# Nanobody replacements against a Bacillales effector binding protein

The target is the transcription activator effector binding protein from Bacillales.

Target sequence: MNLIFINSVRTNNFKDELIMKKISELWQEASTQLSSREVVIYGVYYDYESDYKGDYSLSVAIESSKAVENNVQISEDSQYEVFNVNVEDDQGIINTWKEIWSREEEGTLNRAYSYDFEKYYPDGKIEIHIAIK

Starting nanobody, numbered sequentially along its chain: QVQLQESGGGLVQAGGSLRLSCTASGRTSDIFSMGWFRQAPGKDREFVAAIGWSGGSSDNAGSVKGRFTISRDNAKNTVYLQMNSLKPEDTAVYYCAALDPNRPILYLNNVYWGQGTQVTVSS

Co-folded model of the target and the binder:
């Protein structure tokens, strides 16, 4: 799968007191570039320093059928567990991430920490894809 | 839970100043960061300024840089937005926001919001 990264930020959920600025401006900029498109939009988490408590990069991306500049390829050998977000719940995305982190802490989800992504469908469906070992 | 109460909005002439306040109540020991967003009619909500609760870091959106200043009073659990040299394009509803470190932000879904306060800048 080939992804075109539109933008990027580097942050930390637990140490970066300016994360609100970084995340909100990331999505706002991407939204203005993609507002006329009926495509799947990706929020891609990568370049993890360690686990979910460490620094990471976040990019907004779209899928590309061809290799171009700024493409990132997701290996066909990568295995993923897919989580469906309850889009009727205002807290659906964060509750899904809490489930992921809880299962990781329990040892029932063995994360690879390669590329993880939120997948936003044009019809409003949201999935979270977690790379596993 | 955290509740946020904004105040200080109103009508002001271009070139004027206003100071917005946002007081946090409830489980305020959990607050990691606070900030301000705004939403003009027909536009998406946009970032204005943020300040770290414990670390003292702060930053503004480019559109308000040099005109707006965010500050805090931790004893009162209050953040302020000093708005100087106001322009008609600053007209919007201004929302206070708070972030809890145990609820990391992942697309503004995990932010506590205030009810908003209207700022209107006349030409």
């Amino acid at each position: 799968m080939n992804l075109i990264f539109i933008n990027s930020v580097r942050t930390n959920n637990f140490k970066d007191e300016l994360i609100m600025k970084k995340i909100s401006e990331l999505w706002q900029e991407a939204s203005t570039q993609l507002s006329s498109r009926e495509v799947v939009i990706y929020g891609v988490y990568y370049d993890y320093e360690s686990d979910y408590k460490g620094d990471y990069s976040l990019s907004v991306a779209i899928e590309s059928s061809k290799a171009v500049e700024n493409n990132v390829q997701i290996s066909e050998d990568s295995q993923y567990e897919v989580f469906n977000v309850n889009v009727e719940d205002d807290q659906g995305i964060i509750n899904t991430w809490k489930e992921i982190w809880s299962r990781e802490e329990e040892g029932t989800l063995n994360r690879a920490y390669s590329y993880d992504f939120e997948k936003y469908y044009p019809d409003g469906k949201i999935e979270i894809h977690i790379a596993i070992k | 839970q955290v509740q946020l109460q904004e105040s200080g909005g109103g009508l002001v002439q271009a070139g004027g100043s206003l100071r917005l306040s946002c007081t946090a109540s409830g489980r305020t020991s959990d607050i990691f960061s606070m900030g301000w967003f705004r939403q003009a009619p027909g536009k998406d909500r946009e970032f204005v300024a943020a300040i770290g609760w414990s670390g003292g870091s702060s930053d503004n959106a480019g559109s308000v840089k040099g005109r707006f200043t965010i500050s805090r009073d931790n004893a009162k659990n209050t953040v302020y937005l000093q708005m100087n040299s106001l322009k008609p394009e600053d007209t919007a509803v201004y929302y206070c926001a708070a972030l809890d470190p145990n609820r990391p932000i992942l697309y503004l879904n995990n932010v506590y919001w205030g009810q908003g306060t209207q700022v209107t800048v006349s030409s």

All structures and outcomes here come from computation, not from measurements of binding.

## Trial 1: G55T and V111A

Problem: Gly55 in the binder's CDR2 hydrogen-bonds through its backbone to target Glu17, and Val111 in CDR3 packs on target Met20. What do G55T and V111A do?

Solution: Predicted affinity increases, and both replacements are kept. Thr55 retains the backbone bond, adds another and packs against Glu17. Ala111 loses Met20, which binder Ala97 now touches. Threonine's hydroxyl suits a carboxylate and may explain the gain, though neither replacement is tested alone.

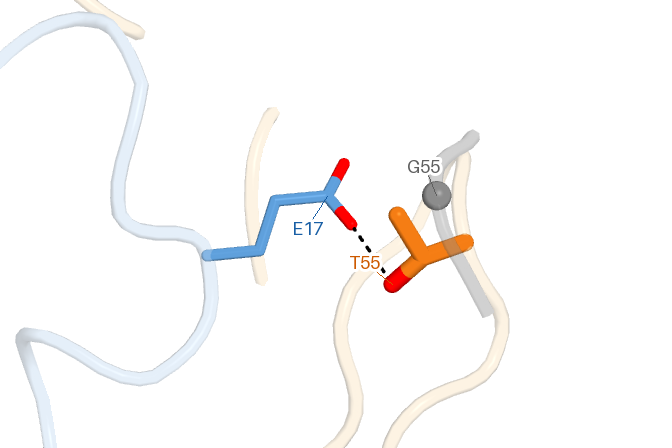
G55T beside target Glu17, with old side chains gray, new ones orange and target residues blue. Each close-up shows one of several predicted models, with close polar atoms joined by dashes; a bond that most other predictions lack is treated as absent in the text.

## Trial 2: F32R, W53R and I105G

Problem: Phe32 in CDR1 lies against target Phe14 through Glu17, Trp53 in CDR2 grazes Glu17, and Ile105 in CDR3 meets target Trp101. How do F32R, W53R and I105G fare?

Solution: The modelled interaction gets much weaker, and no reliable pose emerges. Losing three hydrophobic side chains probably costs too much packing, despite acidic target residues near the arginines.

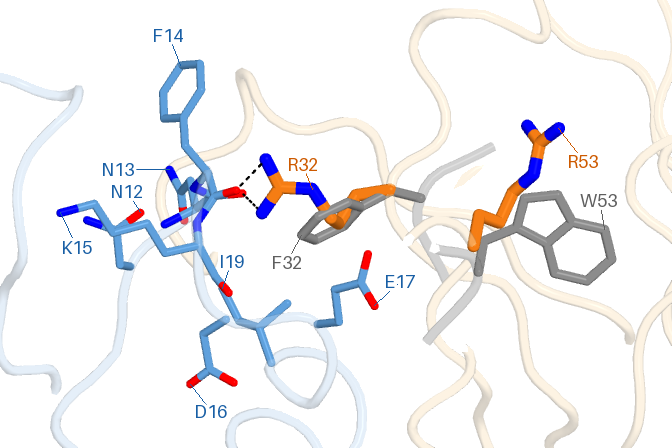
F32R and W53R by target Asn12 through Glu17 and Ile19.

## Trial 3: S54G and Y107A

Problem: Binder Ser54 bonds through its backbone to target Glu17, while Tyr107 in CDR3 rests on target Ile23. What follows from S54G and Y107A?

Solution: Predicted affinity hardly moves, and neither is kept. Gly54 preserves the bond, which needs no side chain. Ala107 has no stable contact, suggesting that the tyrosine contributes little.

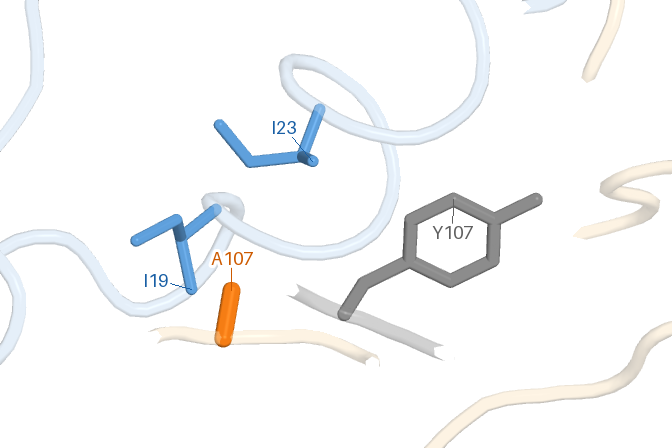
Y107A near target Ile19 and Ile23, with the old binder overlaid on the new pose.

## Trial 4: S57V and Y107Q

Problem: Ser57 in CDR2 only brushes target Leu18, and binder Tyr107 still meets Ile23. Do S57V and Y107Q help or hurt?

Solution: The pair is expected to help and carries forward. Val57 packs on Leu18, a good hydrophobic match. Gln107 reaches target Trp27, Ile93 and Tyr120, hydrogen-bonding to the last. Either replacement could account for the gain.

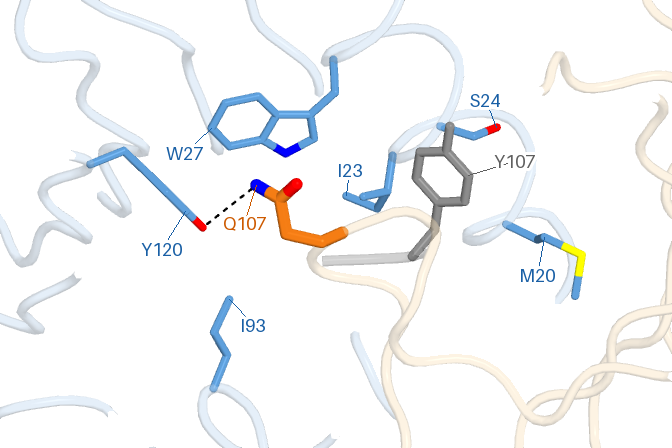
Y107Q among target Met20, Ile23, Ser24, Trp27, Ile93 and Tyr120.

## Trial 5: A97D and N102D

Problem: In CDR3, Ala97 packs on target Met20 and the Asn102 backbone bonds to target Lys98. What happens with A97D and N102D?

Solution: This is a poorer predicted binder than the best design so far. Asp102 loses the bond and forms no salt bridge with Lys98. Asp97 still meets Met20, where placing a charge against a nonpolar side chain is probably costly.

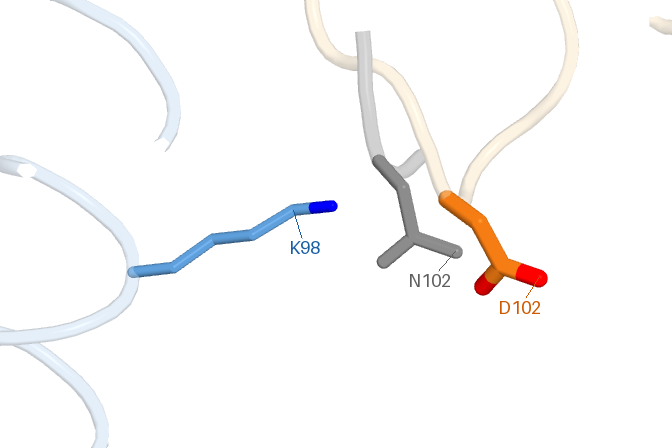
N102D next to target Lys98.

## Trial 6: L106T, Q107H and N110G

Problem: In CDR3, Leu106 contacts target Tyr45 and Trp97, Gln107 meets Trp27, Ile93 and Tyr120, and Asn110 skims Asp90 and Ile93. How do L106T, Q107H and N110G compare?

Solution: The modelled interaction gets stronger, and all three stay. Thr106 packs on target Ile93 and Glu118, a mixed surface that plausibly suits a small, partly polar residue. His107 bonds to Trp27 and packs on it and Tyr120, while Gly110 just grazes target Ile94. The credit cannot be divided.

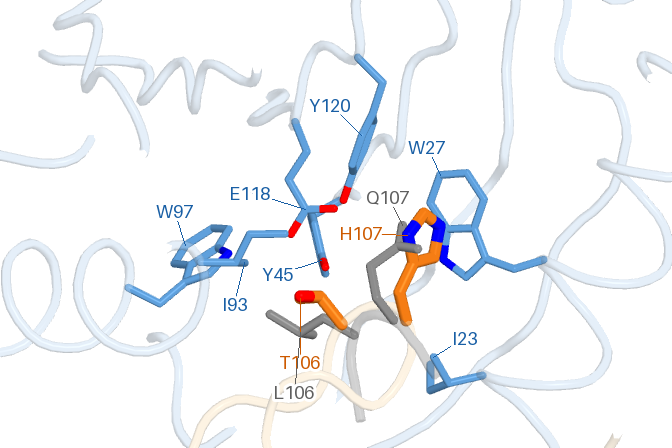
L106T and Q107H with target Ile23, Trp27, Tyr45, Ile93, Trp97, Glu118 and Tyr120.

## Trial 7: G56Y and V57Y

Problem: In CDR2, Gly56 lies at the edge of target Glu17 and Val57 packs on Leu18. What is the effect of G56Y and V57Y?

Solution: Predicted affinity decreases sharply. Tyr57 still packs on Leu18, but Tyr56 finds no lasting partner. The contacts do not explain so large a drop; the loop may need glycine's flexibility at 56.

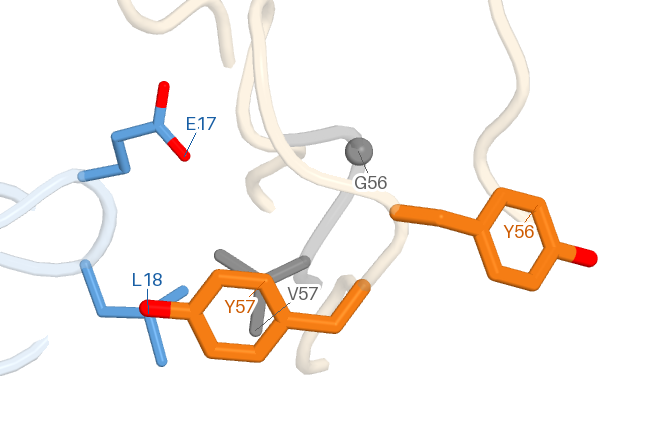
G56Y and V57Y near target Glu17 and Leu18.

## Trial 8: N102G and A111V

Problem: Binder Asn102 now only brushes target Phe14, Lys98 and Trp101, and Ala111 has no steady contact. What do N102G and A111V bring?

Solution: The result is a better predicted binder and becomes the best design so far. Gly102 makes a backbone-to-backbone hydrogen bond with target Asn13, perhaps because glycine lets the loop approach closely. The restored Val111 only grazes target Met20, though its share of the gain is unknown.

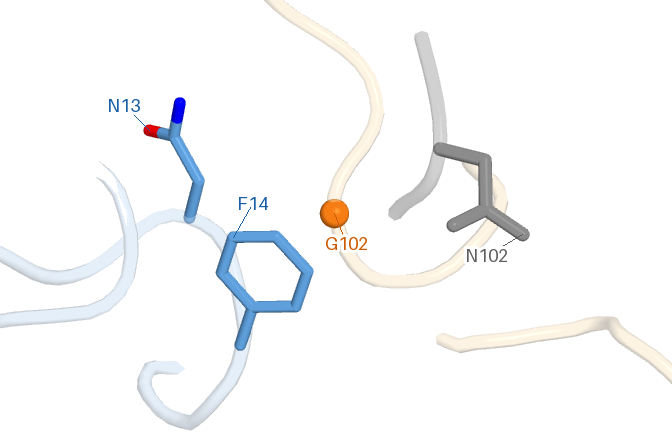
N102G beside target Asn13 and Phe14.

## Trial 9: S33V and T106F

Problem: Ser33 in CDR1 lightly touches target Glu17 and Met20. Binder Thr106 packs on target Ile93 and Glu118, now also bonding to the latter. How do S33V and T106F perform?

Solution: The design is predicted to bind worse. Val33 packs on Glu17 and Met20, and Phe106 on target Tyr45, Ile93 and Trp97. The added packing apparently cannot repay the lost Glu118 bond and lost contacts at binder positions 57, 104 and 105.

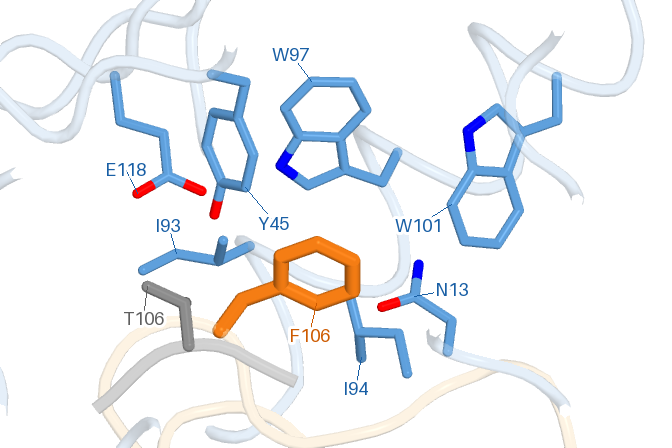
T106F among target Asn13, Tyr45, Ile93, Ile94, Trp97, Trp101 and Glu118.

## Trial 10: F32L and L99Y

Problem: Binder Phe32 covers target Phe14 through Glu17, while Leu99 in CDR3 skims target Ile19 and Met20. What changes with F32L and L99Y?

Solution: Predicted binding is about level, so neither is adopted. Leu32 holds only Lys15 and Glu17. Tyr99 packs on target Asn13, Ile19 and Met20 and bonds to the Asn13 backbone, but binder Gly102 loses its own bond there. Gains and losses may cancel.

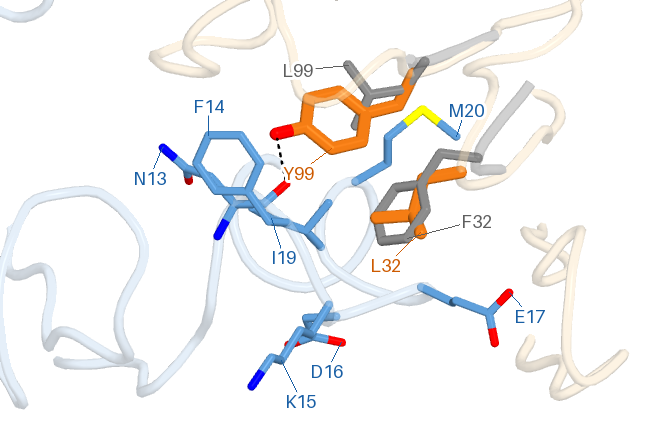
F32L and L99Y with target Asn13 through Glu17, Ile19 and Met20.

## Trial 11: L99Y and H107Y

Problem: Binder Leu99 skims target Ile19 and Met20, and His107 rests on Trp27 and Tyr120. What if L99Y comes with H107Y?

Solution: The modelled interaction is essentially unchanged, and the best design so far stands. Tyr107 retains only Trp27. Tyr99 again takes over the Asn13 bond from binder Gly102, which looks like an exchange rather than an addition.

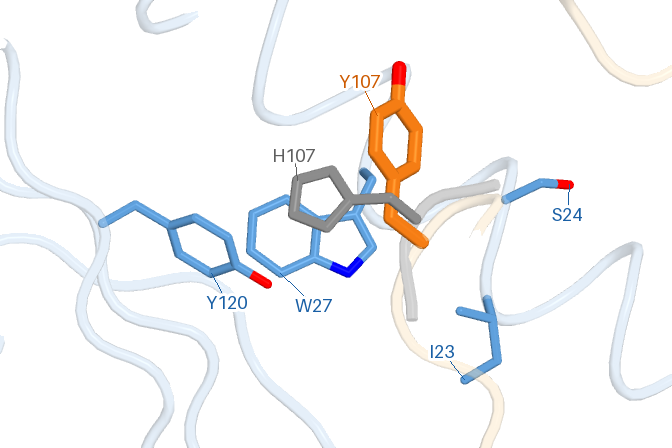
H107Y near target Ile23, Ser24, Trp27 and Tyr120.

## Trial 12: G52S and N109S

Problem: Gly52 in CDR2 sits at the fringe of target Glu17, and Asn109 in CDR3 packs on target Ile94. Where do G52S and N109S lead?

Solution: Together they are expected to hurt. Ser52 bonds to Glu17 and Ser109 to the Ile94 backbone, yet binder Thr55 loses both its Glu17 bonds. The new hydroxyl at 52 may disrupt a better arrangement.

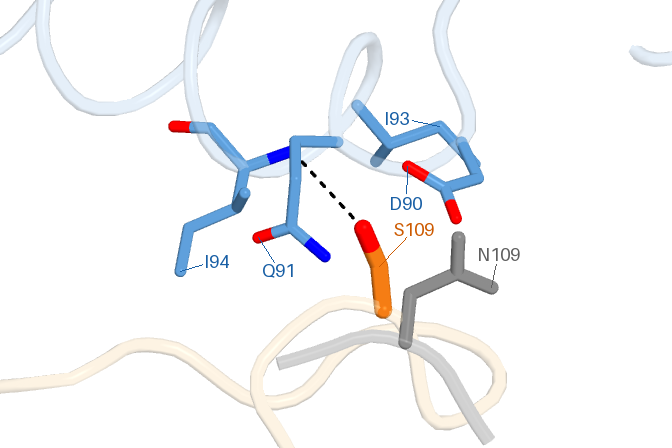
N109S by target Asp90, Gln91, Ile93 and Ile94.

## Trial 13: S33F and S58F

Problem: Binder Ser33 is in slight contact with target Glu17 and Met20, as is Ser58 in CDR2 with Leu18. How do S33F and S58F fare?

Solution: The variant is a far poorer predicted binder, with no dependable pose. One or both rings may crowd the interface, since light contact need not mean spare room.

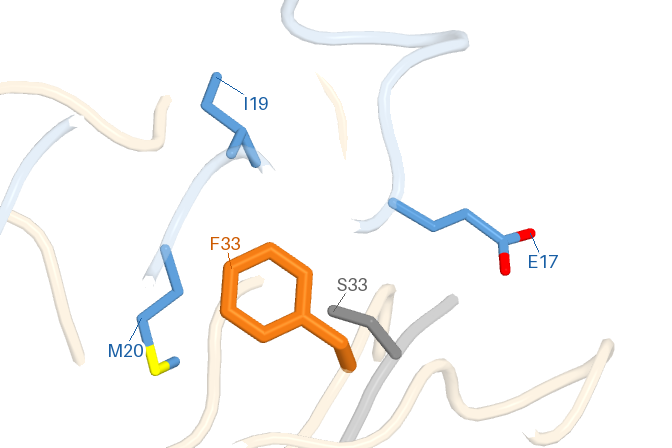
S33F near target Glu17, Ile19 and Met20.

## Trial 14: T55I and D59E

Problem: In CDR2, Thr55 bonds twice to target Glu17, and Asp59 forms a salt bridge with target Lys21. What do T55I and D59E do?

Solution: Predicted affinity decreases greatly. Ile55 keeps the backbone bond and packing but lacks the hydroxyl. The longer Glu59 packs on Leu18 and Lys21 without the salt bridge. Losing both polar links is the likely cause.

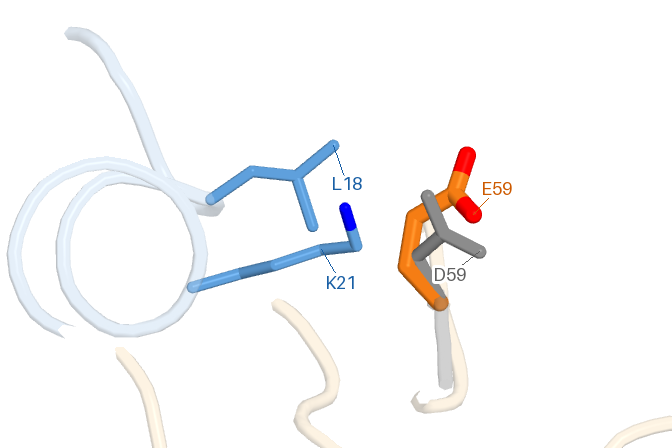
D59E beside target Leu18 and Lys21.

## Trial 15: V57Y and H107Q

Problem: Binder Val57 packs on target Leu18, and His107 on Trp27 and Tyr120. What comes of V57Y and H107Q?

Solution: The design is predicted to bind about as well and is not kept. Tyr57 only brushes Leu18, while Gln107 packs on Trp27 and bonds to Tyr120. Since Tyr57 is tolerated here, G56Y becomes the likelier culprit in trial 7.

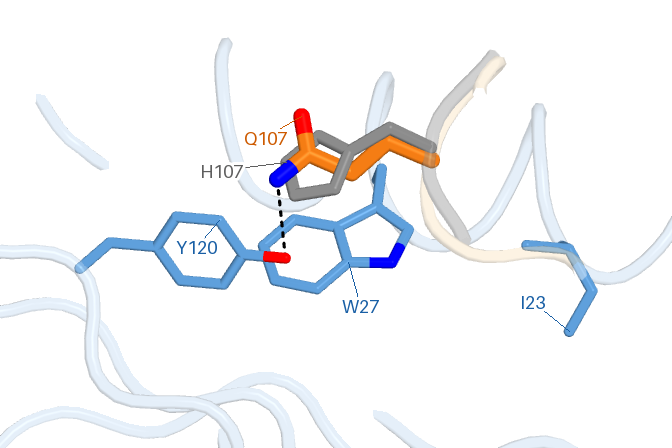
H107Q with target Ile23, Trp27 and Tyr120.

## Trial 16: G102R and H107F

Problem: Binder Gly102 bonds to the target's Asn13 backbone, and His107 meets Trp27 and Tyr120. What is expected of G102R and H107F?

Solution: The modelled interaction gets weaker. Arg102 gives up the Asn13 bond and merely grazes target Trp101 and the like-charged Lys98. Phe107 keeps only Trp27, as the tolerated Tyr107 does in trial 11, so arginine seems the likelier cause.

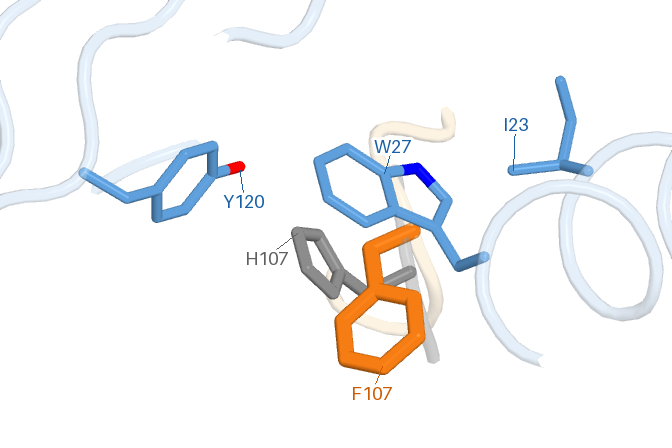
H107F near target Ile23, Trp27 and Tyr120.

## What the target wants from a binder

The overall best design comes from trial 8 and is predicted to bind far better than the start, with a confidently modelled interface. It carries G55T, S57V, N102G, L106T, Y107H and N110G.

Final sequence: QVQLQESGGGLVQAGGSLRLSCTASGRTSDIFSMGWFRQAPGKDREFVAAIGWSTGVSDNAGSVKGRFTISRDNAKNTVYLQMNSLKPEDTAVYYCAALDPGRPITHLNGVYWGQGTQVTVSS

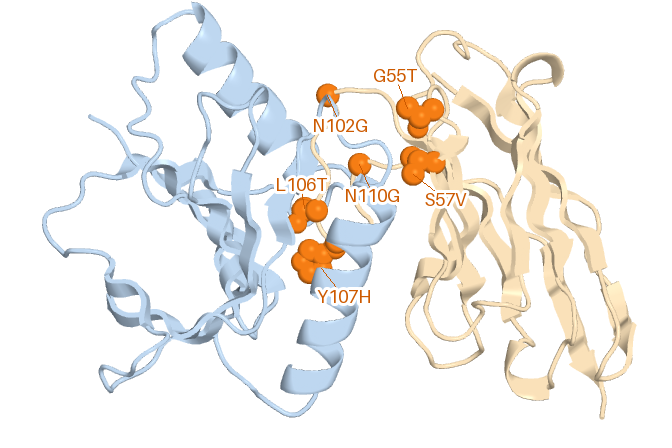
The final complex, with the target pale blue, the binder pale orange and changed side chains as orange spheres.

In CDR2, the predictions favor backbone bonds from positions 53 to 55 to target Glu17, a hydroxyl at 55, valine at 57 against Leu18, and aspartate at 59 pairing with Lys21. Binder Phe32 covers the target loop from Phe14 to Glu17, while framework Phe37 and Phe47 lie along the helix bearing Met20 to Glu25.

In CDR3, they favor glycine at 102 for target Asn13, nonpolar Pro104 against Ile94, Trp97 and Trp101, and Ile105 against Ile19 and Ile23. Threonine at 106 suits target Ile93 and Glu118. Position 107 is more forgiving, with histidine or glutamine reaching both Trp27 and Tyr120.

Designs fare worse with larger residues at binder positions 33, 52 or 56, charges at 97 or 102, or loss of the polar links at 55, 59 and 106. Because replacements come in groups, each of these cautions remains an inference.